# Mutations at the interface between a nanobody and SepF

A tyrosine projects from a helix of the target, the cell division protein SepF from the TACK group of archaea, at the point where two loops of a designed nanobody meet. Around it lie aliphatic side chains, an asparagine and the edge of a β-strand, with arginines flanking the site.

Target sequence: MRSESQKALYYVTSYSIKTEEDVRKVKEDVRNNFIVILRITPLLERGREITIKVINQIYEYVVSMGGDMARLGEDRIVLTPPGVRIWRDMGT

Starting nanobody sequence: QVQLVESGGGLVQTGGSLRLSCAASGRTSSIYTFGWFRQAPGKEREFVSSISLHIGLIFYANSVKGRFTISRDNAKNTVYLQMNSLKAEDTAVYYCAAETRSFIASDDDEDYDYWGQGTQVTVSS

In silico complex, binder last:
């Protein structure tokens, strides 16, 4: 008898963000336990002001849920749902 | 209370480089973002660069992108601005600023709570 397939606790996804309207999908994915690697280059190409606005909106949501957020390389950010923390090396 | 002290300003020829430092002391755990701003005589203070301490995001004004690099040393509570390929238009007093009201990214000087005394950068031809 086949047992139920094991459901992952978290999924990892990656995509780009270009517009303020994309924030809805980002919030939905974090809410659904996705770790999101978000490429922000298309947003940066639209200008600094819109990038700051969108990033602050995403950050406020992620923190309100108890998730975490950090830069990954030059043009990406990683977002985590509750229960996943981003390890930050303090350096020496 | 947060105190910020800039250093590293000076006189340099066009095309040259300078590295500014900003040392933070006091209640530094309350800082969300460091910013660099500059003000030339008779002009309004303008955004140069910012770095968020928690998420690590970095922003630059278009006029300095590709020439200036912001960085930090968390162990020393110090932020740096490496300025390369300097132009006469970069002549200004450079200010370090700290934001403690939970804005993780801002290019608006009104969002910054604490300011250093400034350091003069003069670029001559």
């Amino acid at each position: 008898m086949r047992s139920e397939s094991q459901k992952a606790l978290y999924y990892v996804t990656s995509y780009s963000i270009k517009t303020e309207e994309d924030v809805r999908k980002v919030k939905e994915d974090v809410r659904n336990n996705f770790i999101v690697i978000l490429r922000i280059t298309p947003l940066l190409e639209r200008g600094r002001e819109i990038t700051i606005k969108v990033i602050n909106q995403i950050y406020e949501y992620v923190v309100s849920m108890g998730g975490d957020m950090a830069r990954l390389g030059e043009d990406r950010i990683v977002l985590t749902p509750p229960g996943v923390r981003i390890w930050r090396d303090m350096g020496t | 209370q947060v105190q910020l002290v800039e250093s590293g300003g000076g006189l340099v020829q066009t095309g040259g480089s300078l590295r500014l430092s900003c040392a933070a002391s006091g209640r530094t755990s309350s800082i969300y973002t460091f910013g660099w701003f500059r003000q030339a005589p008779g002009k309004e203070r303008e955004f140069v660069s910012s770095i968020s301490l928690h998420i690590g995001l970095i922003f630059y004004a278009n006029s300095v992108k590709g020439r200036f690099t912001i960085s930090r040393d968390n162990a020393k509570n110090t932020v740096y601005l490496q300025m390369n390929s300097l132009k006469a238009e970069d002549t200004a007093v450079y200010y370090c600023a700290a934001e403690t009201r939970s804005f993780i990214a801002s290019d608006d000087d009104e969002d910054y709570d604490y300011w250093g005394q400034g350091t003069q950068v003069t670029v001559s031809s």

All structures here are predictions, and every statement about binding is computed from them rather than measured. Residues are numbered sequentially along each chain, not by an antibody scheme.

In the starting model, the binder's CDR2 loop reaches both the target helix and the strand around target R71, while CDR3 lies along the helix from target R48 to Y59. Each variant is made from, and compared with, the working design, meaning the best sequence up to that point.

## G56L and I58P

Together, the CDR2 mutations G56L and I58P are predicted to be severely damaging. In the starting design, the backbone of binder G56 hydrogen-bonds to target R71, which binder I58 only grazes. The variant cannot be placed reliably on the target. Glycine allows backbone angles that leucine disfavors, and proline restricts the chain further, so either mutation could distort the loop.

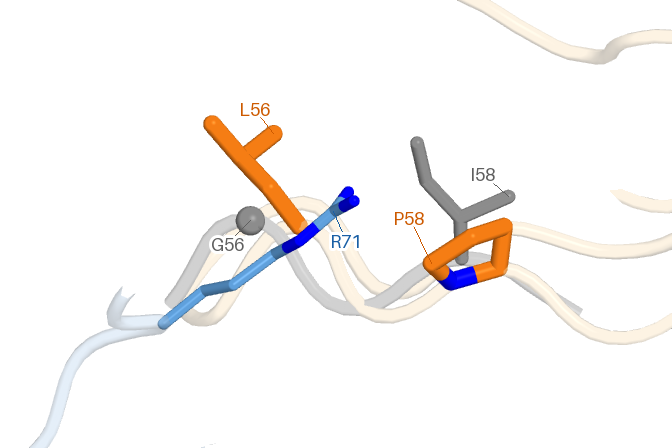
Binder mutations G56L and I58P near target R71, with old side chains in gray, new ones in orange and target residues in blue. Here and below, any dashes link polar atoms that lie close in one sampled model; the text goes by what most predictions agree on, which may be fewer bonds.

## I55H, G56N, F59Y and D107T

Computed binding falls sharply when I55H, G56N and F59Y in CDR2 are combined with D107T in CDR3. Binder I55 normally rests against target Y59, M69 and A70, and binder G56 hydrogen-bonds to target R71. Binder F59 covers target R48, T51 and I52, while binder D107 forms a salt bridge with that same arginine. No dependable arrangement emerges for the variant. Added polarity and the lost charge are both plausible causes, but their effects cannot be separated.

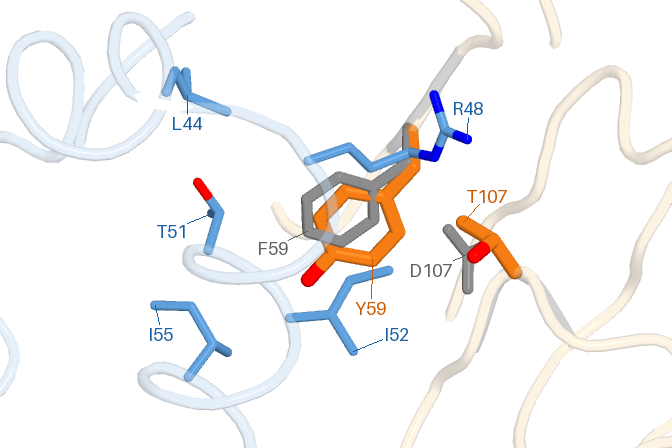
F59Y and D107T, overlaid on the earlier design's pose, beside target L44, R48, T51, I52 and I55.

## F59K

On its own, F59K is predicted to destabilize the complex greatly. The ring of binder F59 lies across target R48, T51 and I52, whereas the lysine variant finds no convincing position. Lysine probably suits this patch poorly because it removes a broad nonpolar face and brings a positive charge toward an arginine.

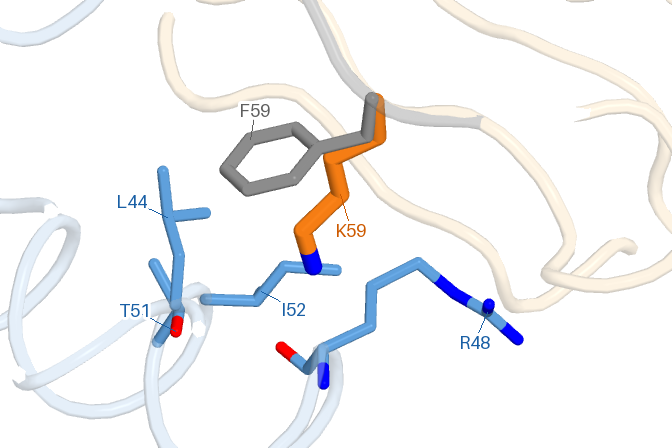
F59K, superimposed on the earlier design's pose, with target L44, R48, T51 and I52.

## L57T

The modelled interface deteriorates markedly with L57T in CDR2. Binder L57 nestles among target I55, R71 and I77, linking the helix to the strands. The variant's placement is too uncertain to assign contacts, but a shorter, partly polar threonine would presumably leave this largely hydrophobic space underfilled.

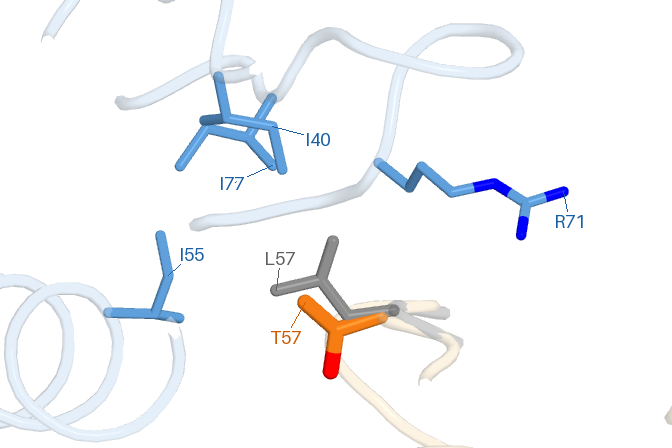
L57T, laid onto the earlier design's pose, among target I40, I55, R71 and I77.

## I55V

The CDR2 mutation I55V is predicted to boost binding substantially. Like isoleucine, binder V55 lies against target Y59, M69 and A70 and shares a backbone-to-backbone hydrogen bond with target R71. The differences appear nearby, where binder H54 now packs against target R88 and binder I104 against target M69. Removing one carbon while keeping the β-branched shape may let both loops settle closer. This variant becomes the working design.

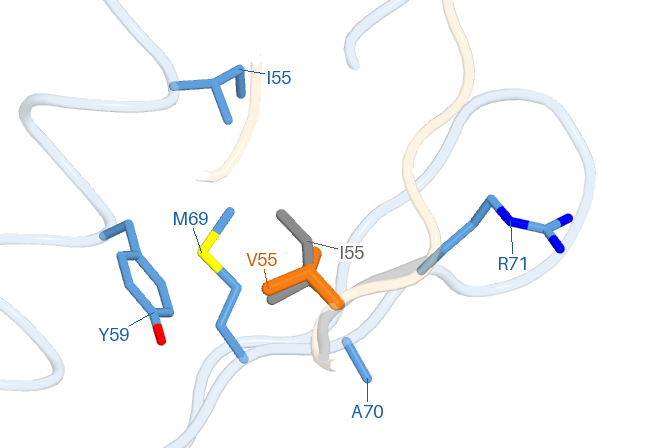
Binder mutation I55V with target I55, Y59, M69, A70 and R71.

## A105S

With A105S in CDR3, computed binding drops steeply. Binder A105 sits against target I52 and hydrogen-bonds through its backbone to target N56, but the serine variant has no well-defined binding mode. A hydroxyl may be costly beside isoleucine, which cannot replace the hydrogen bonds it would make with water.

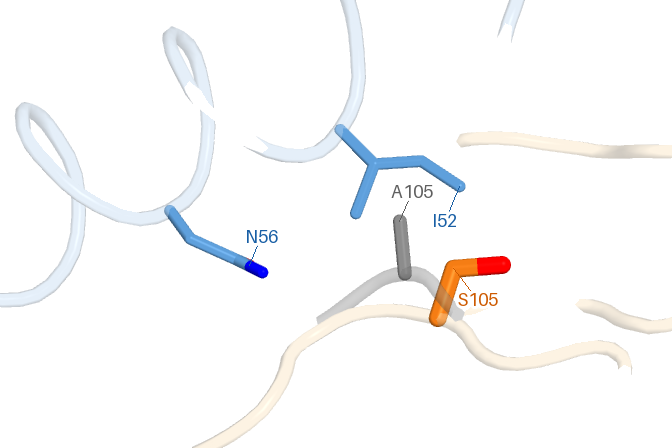
A105S beside target I52 and N56.

## L53I

L53I, in CDR2, is predicted to diminish binding. Binder L53 only brushes T92 at the end of the target chain, and isoleucine makes no persistent contact. So small a difference in contacts does not explain the result.

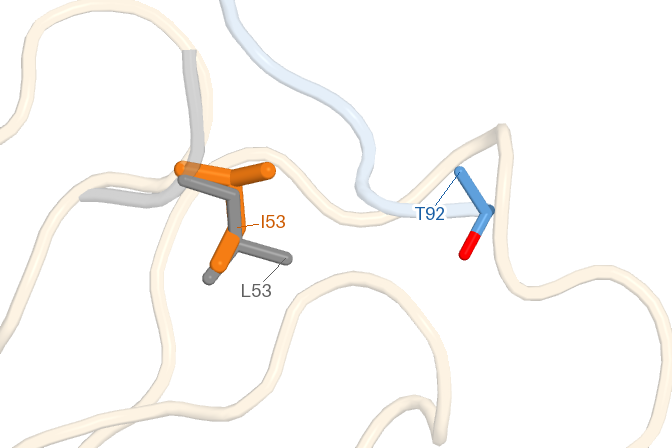
L53I and target T92.

## H54R, F103K, I104V and D107T

When H54R in CDR2 joins F103K, I104V and D107T in CDR3, the modelled interface deteriorates. Binder H54 hydrogen-bonds to target D68 and R88 and packs against the latter. Arginine keeps only the backbone bond to target R88 and puts a like charge near it. Binder K103, like the phenylalanine before it, scarcely meets target N56, while binder V104 trades packing on target M69 for packing on N56.

Binder T107 gains a hydrogen bond to target E49 but gives up the salt bridge with target R48 and contact with target I52. The altered polar interactions could account for the decline, though no single mutation is isolated.

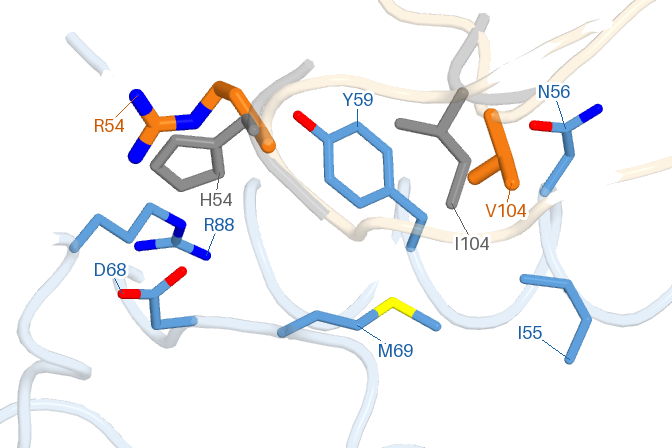
H54R and I104V with target I55, N56, Y59, D68, M69 and R88.

## V55P and D107S

Pairing V55P with D107S is predicted to be highly destabilizing. The working design joins binder V55 to target R71 backbone to backbone, and binder D107 to target R48 by a salt bridge. The variant yields no trustworthy complex. Proline has no amide hydrogen to donate and serine has no charge, so both attachments may be compromised.

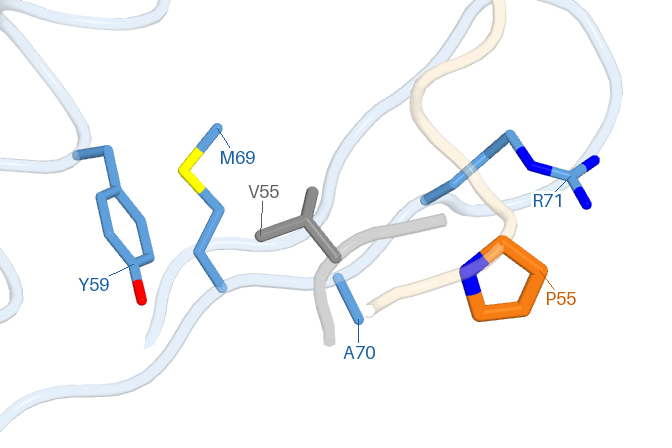
V55P, overlaid on the earlier design's pose, near target Y59, M69, A70 and R71.

## I104F

A large loss of computed binding follows I104F in CDR3. Binder I104 fits between target I55, Y59 and M69, with its backbone bonded to target N56. With phenylalanine, the nanobody's position becomes uncertain. The rigid ring is probably too bulky for a site that it shares with CDR2.

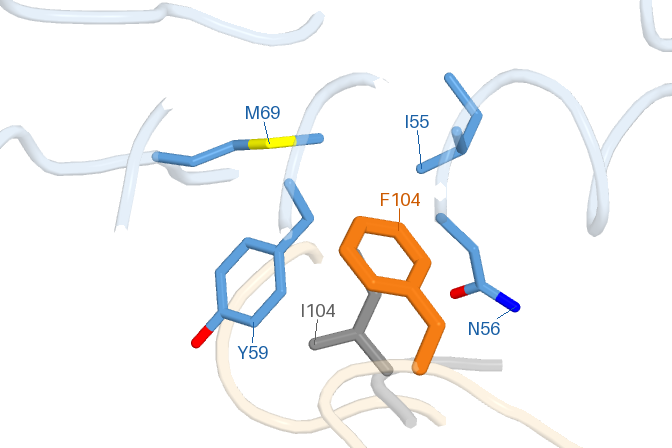
I104F among target I55, N56, Y59 and M69.

## F103L and I104V

The neighboring mutations F103L and I104V are predicted to be advantageous. Binder L103 packs against target N56, which phenylalanine barely reaches. Binder V104 keeps its contacts with target I55 and Y59 and its backbone bond to N56, and shifts its remaining packing from target M69 to N56. Binder L57 also gains packing against target R71.

Smaller aliphatic side chains may seat CDR3 more snugly on the helix, although neither mutation can be credited alone. Both enter the working design.

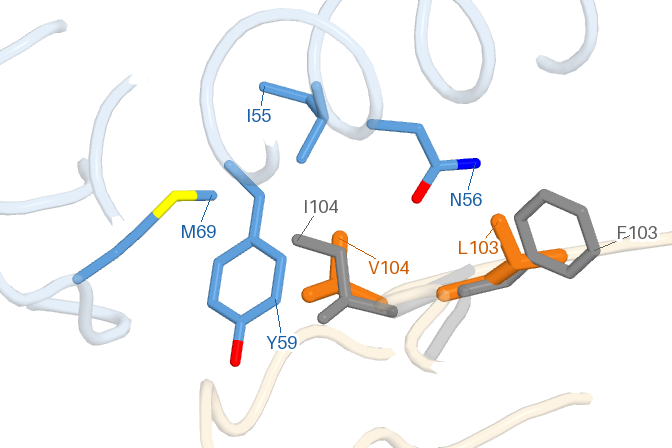
F103L and I104V facing target I55, N56, Y59 and M69.

## H54E and F59Q

H54E with F59Q, both in CDR2, is predicted to diminish binding drastically. Binder H54 packs against target Y59 and R88 and hydrogen-bonds to target D68 and R88, while binder F59 covers target R48, T51 and I52. The variant has no reliable docked position. Glutamate might be repelled by target D68, and glutamine, like the earlier lysine, lacks the aromatic face of phenylalanine.

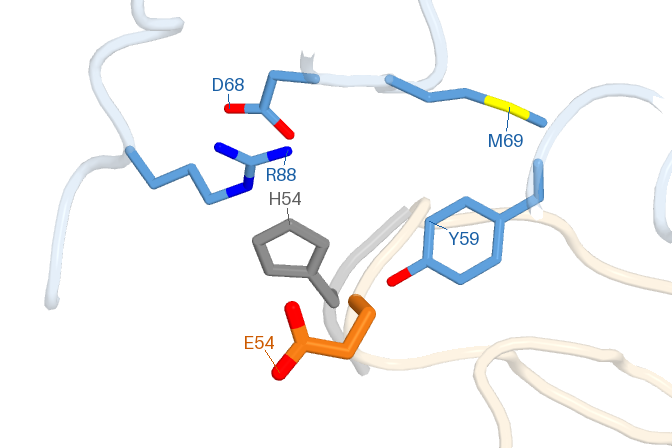
H54E, superimposed on the earlier design's pose, with target Y59, D68, M69 and R88.

## H54Q and V55Y

Under H54Q and V55Y, the modelled interface deteriorates severely. These mutations replace the histidine that links target D68 and R88 and the valine lying against target Y59, M69 and A70. The new contacts cannot be read with confidence. Since even isoleucine fares much worse than valine at binder position 55, crowding by tyrosine is a reasonable inference, though glutamine may contribute.

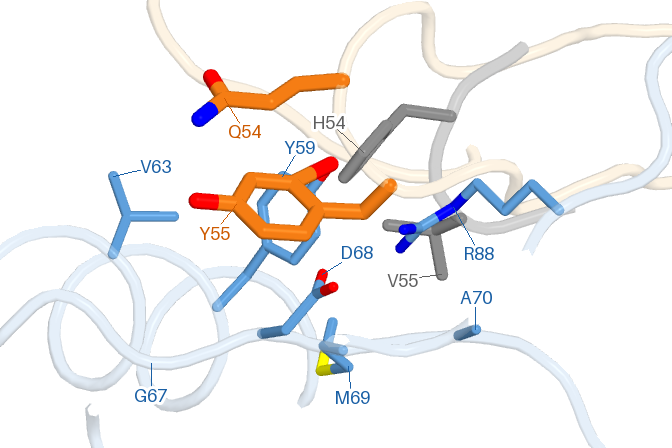
H54Q and V55Y near target Y59, V63, D68, M69, A70 and R88.

## Y32H and I58T

Computed binding goes up with Y32H in CDR1 and I58T in CDR2. Binder Y32 makes only glancing contact with target Y59, and histidine makes no lasting contact. Neither residue at binder position 58 steadily engages the target, and binder V104 loses its packing against target N56. The contacts therefore leave the gain unexplained. Both mutations are carried forward.

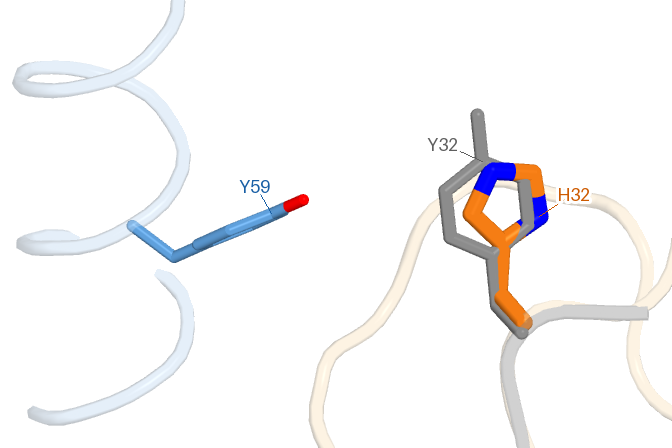
Y32H next to target Y59.

## L57I and L103Y

The combination of L57I and L103Y is predicted to be damaging. Binder L57 fits closely against target I55, R71 and I77, whereas isoleucine merely skims these residues and target I40. Likewise, the packing of binder L103 against target N56 fades to a light touch with tyrosine. Shape seems to matter here, since leucine and isoleucine differ only in where they branch, but either mutation could be responsible.

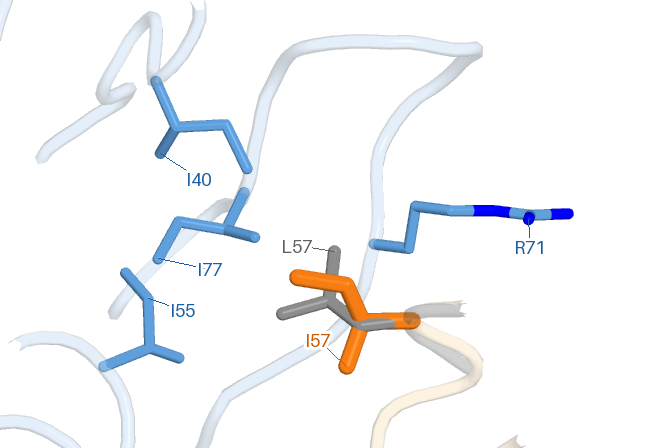
L57I among target I40, I55, R71 and I77.

## L57Y

L57Y sends computed binding far down. Tyrosine retains leucine's contacts with target R71 and I77, but packs against target I40 in place of target I55. In the binder framework, Y60 also loses its backbone hydrogen bond to target R48. The larger ring may push this part of the nanobody away from the helix, so that a new local contact comes at a cost elsewhere.

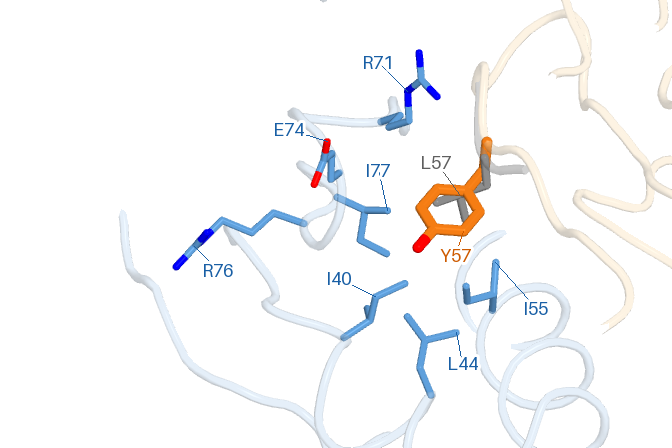
L57Y with target I40, L44, I55, R71, E74, R76 and I77.

## A105S

Introduced into the present working design, A105S is predicted to destabilize the complex. This time the contacts can be read: binder S105 keeps alanine's backbone hydrogen bond to target N56 but loses the packing against target I52. That loss suggests that the more polar side chain sits less well against the helix in this version of the loop.

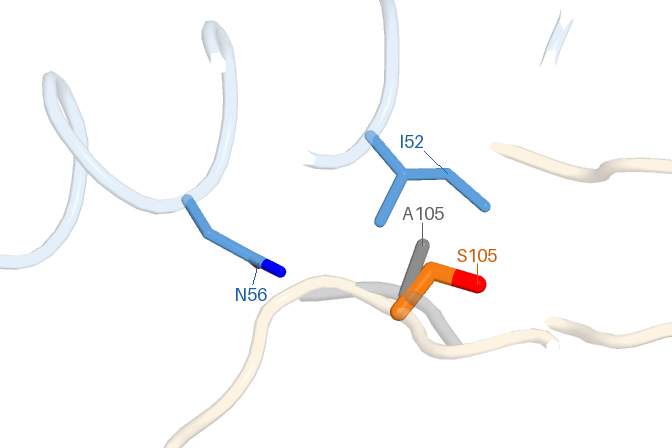
A105S with target I52 and N56.

## L57I, V104A, S106D and D107E

A variant carrying L57I, V104A, S106D and D107E is predicted to bind far more weakly. In the working design, binder L57 contacts target I55, R71 and I77, and binder V104 contacts target I55, Y59 and M69. Binder S106 grazes target I52, and binder D107 pairs with target R48. No credible placement is found for the variant. Alanine may leave a gap, isoleucine may fit loosely, and the altered acidic side chains may disturb CDR3, but their shares are unknown.

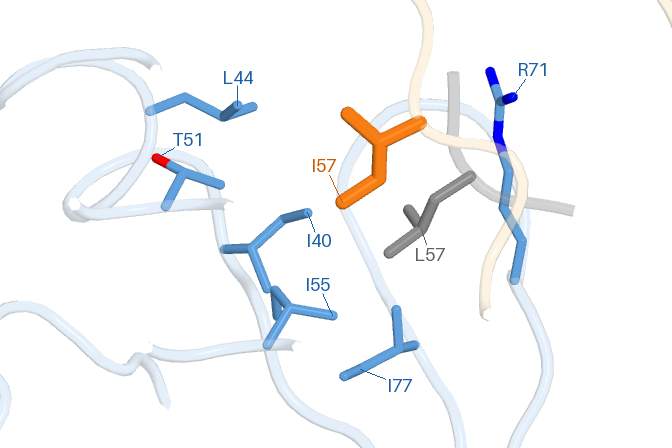
L57I surrounded by target I40, L44, T51, I55, R71 and I77.

## H54R, E99I, S102P and A105S

With H54R in CDR2 and E99I, S102P and A105S in CDR3, the modelled interface improves. Binder S102 hardly reaches target Y59, whereas proline lies against target Y59, E60 and V63. Binder R54 replaces histidine's hydrogen bond to target D68 with a salt bridge and keeps the packing and backbone bond to target R88. However, it no longer packs against target Y59, and it sits near the like charges of target R85 and R88.

Binder S105 here preserves both of alanine's contacts, with target I52 and N56, and binder position 99 makes no steady contact before or after. Elsewhere, binder H32 now packs against and hydrogen-bonds to target Y59, while binder D107 loses its packing against target R48 and I52 but retains its salt bridge.

The added contacts around target Y59 and the new salt bridge plausibly drive the gain. No mutation can be singled out, particularly as A105S alone and H54R in another combination are predicted to be damaging. All four are kept.

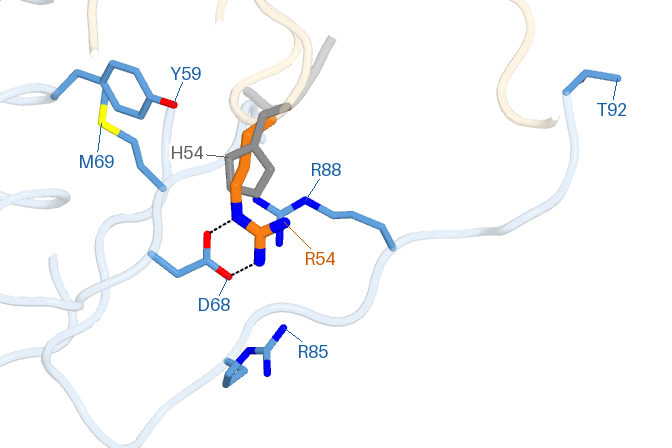
H54R with target Y59, D68, M69, R85, R88 and T92.

## Y32H, H54R, I55V, I58T, E99I, S102P, F103L, I104V and A105S together

This last variant is the best design overall. Its interface is predicted with confidence, and its computed binding is far better than that of the starting nanobody.

Final nanobody sequence: QVQLVESGGGLVQTGGSLRLSCAASGRTSSIHTFGWFRQAPGKEREFVSSISLRVGLTFYANSVKGRFTISRDNAKNTVYLQMNSLKAEDTAVYYCAAITRPLVSSDDDEDYDYWGQGTQVTVSS

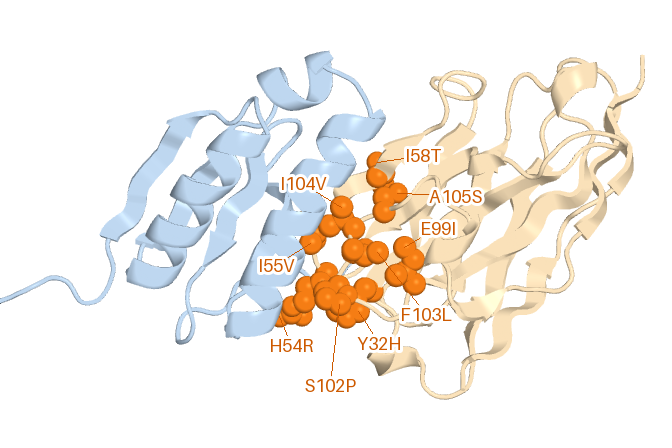
The whole final complex, with the target in pale blue, the binder in pale orange and side chains that differ from the start as orange spheres.

## What SepF asks of a binder

The predictions favor compact, closely fitted nonpolar side chains over target I55, Y59, M69 and I77. Valine is the preferred residue tried at binder position 55, where the backbone pairs with target R71. Position 57 favors leucine over threonine or tyrosine, and both variants containing isoleucine there also fare worse. Position 104 accommodates valine or isoleucine but disfavors phenylalanine.

Along the helix, the models favor keeping binder F59 over target R48, T51 and I52, and binder D107 paired with target R48, although position 107 is only ever mutated alongside others. The binder backbone at 104 and 105 holds target N56, with L103 packed beside it. Binder P102 and H32 extend the coverage of target Y59, and histidine or arginine at binder position 54 can engage target D68, though the evidence for these choices comes from combined mutations.

The changes to avoid, by these predictions, are aromatic bulk at binder positions 57 and 104 and probably 55, and polar replacements at 57 and 59. Mutations that constrain the CDR2 backbone at 55, 56 or 58 also appear risky, and serine at 105 is disfavored as a lone substitution.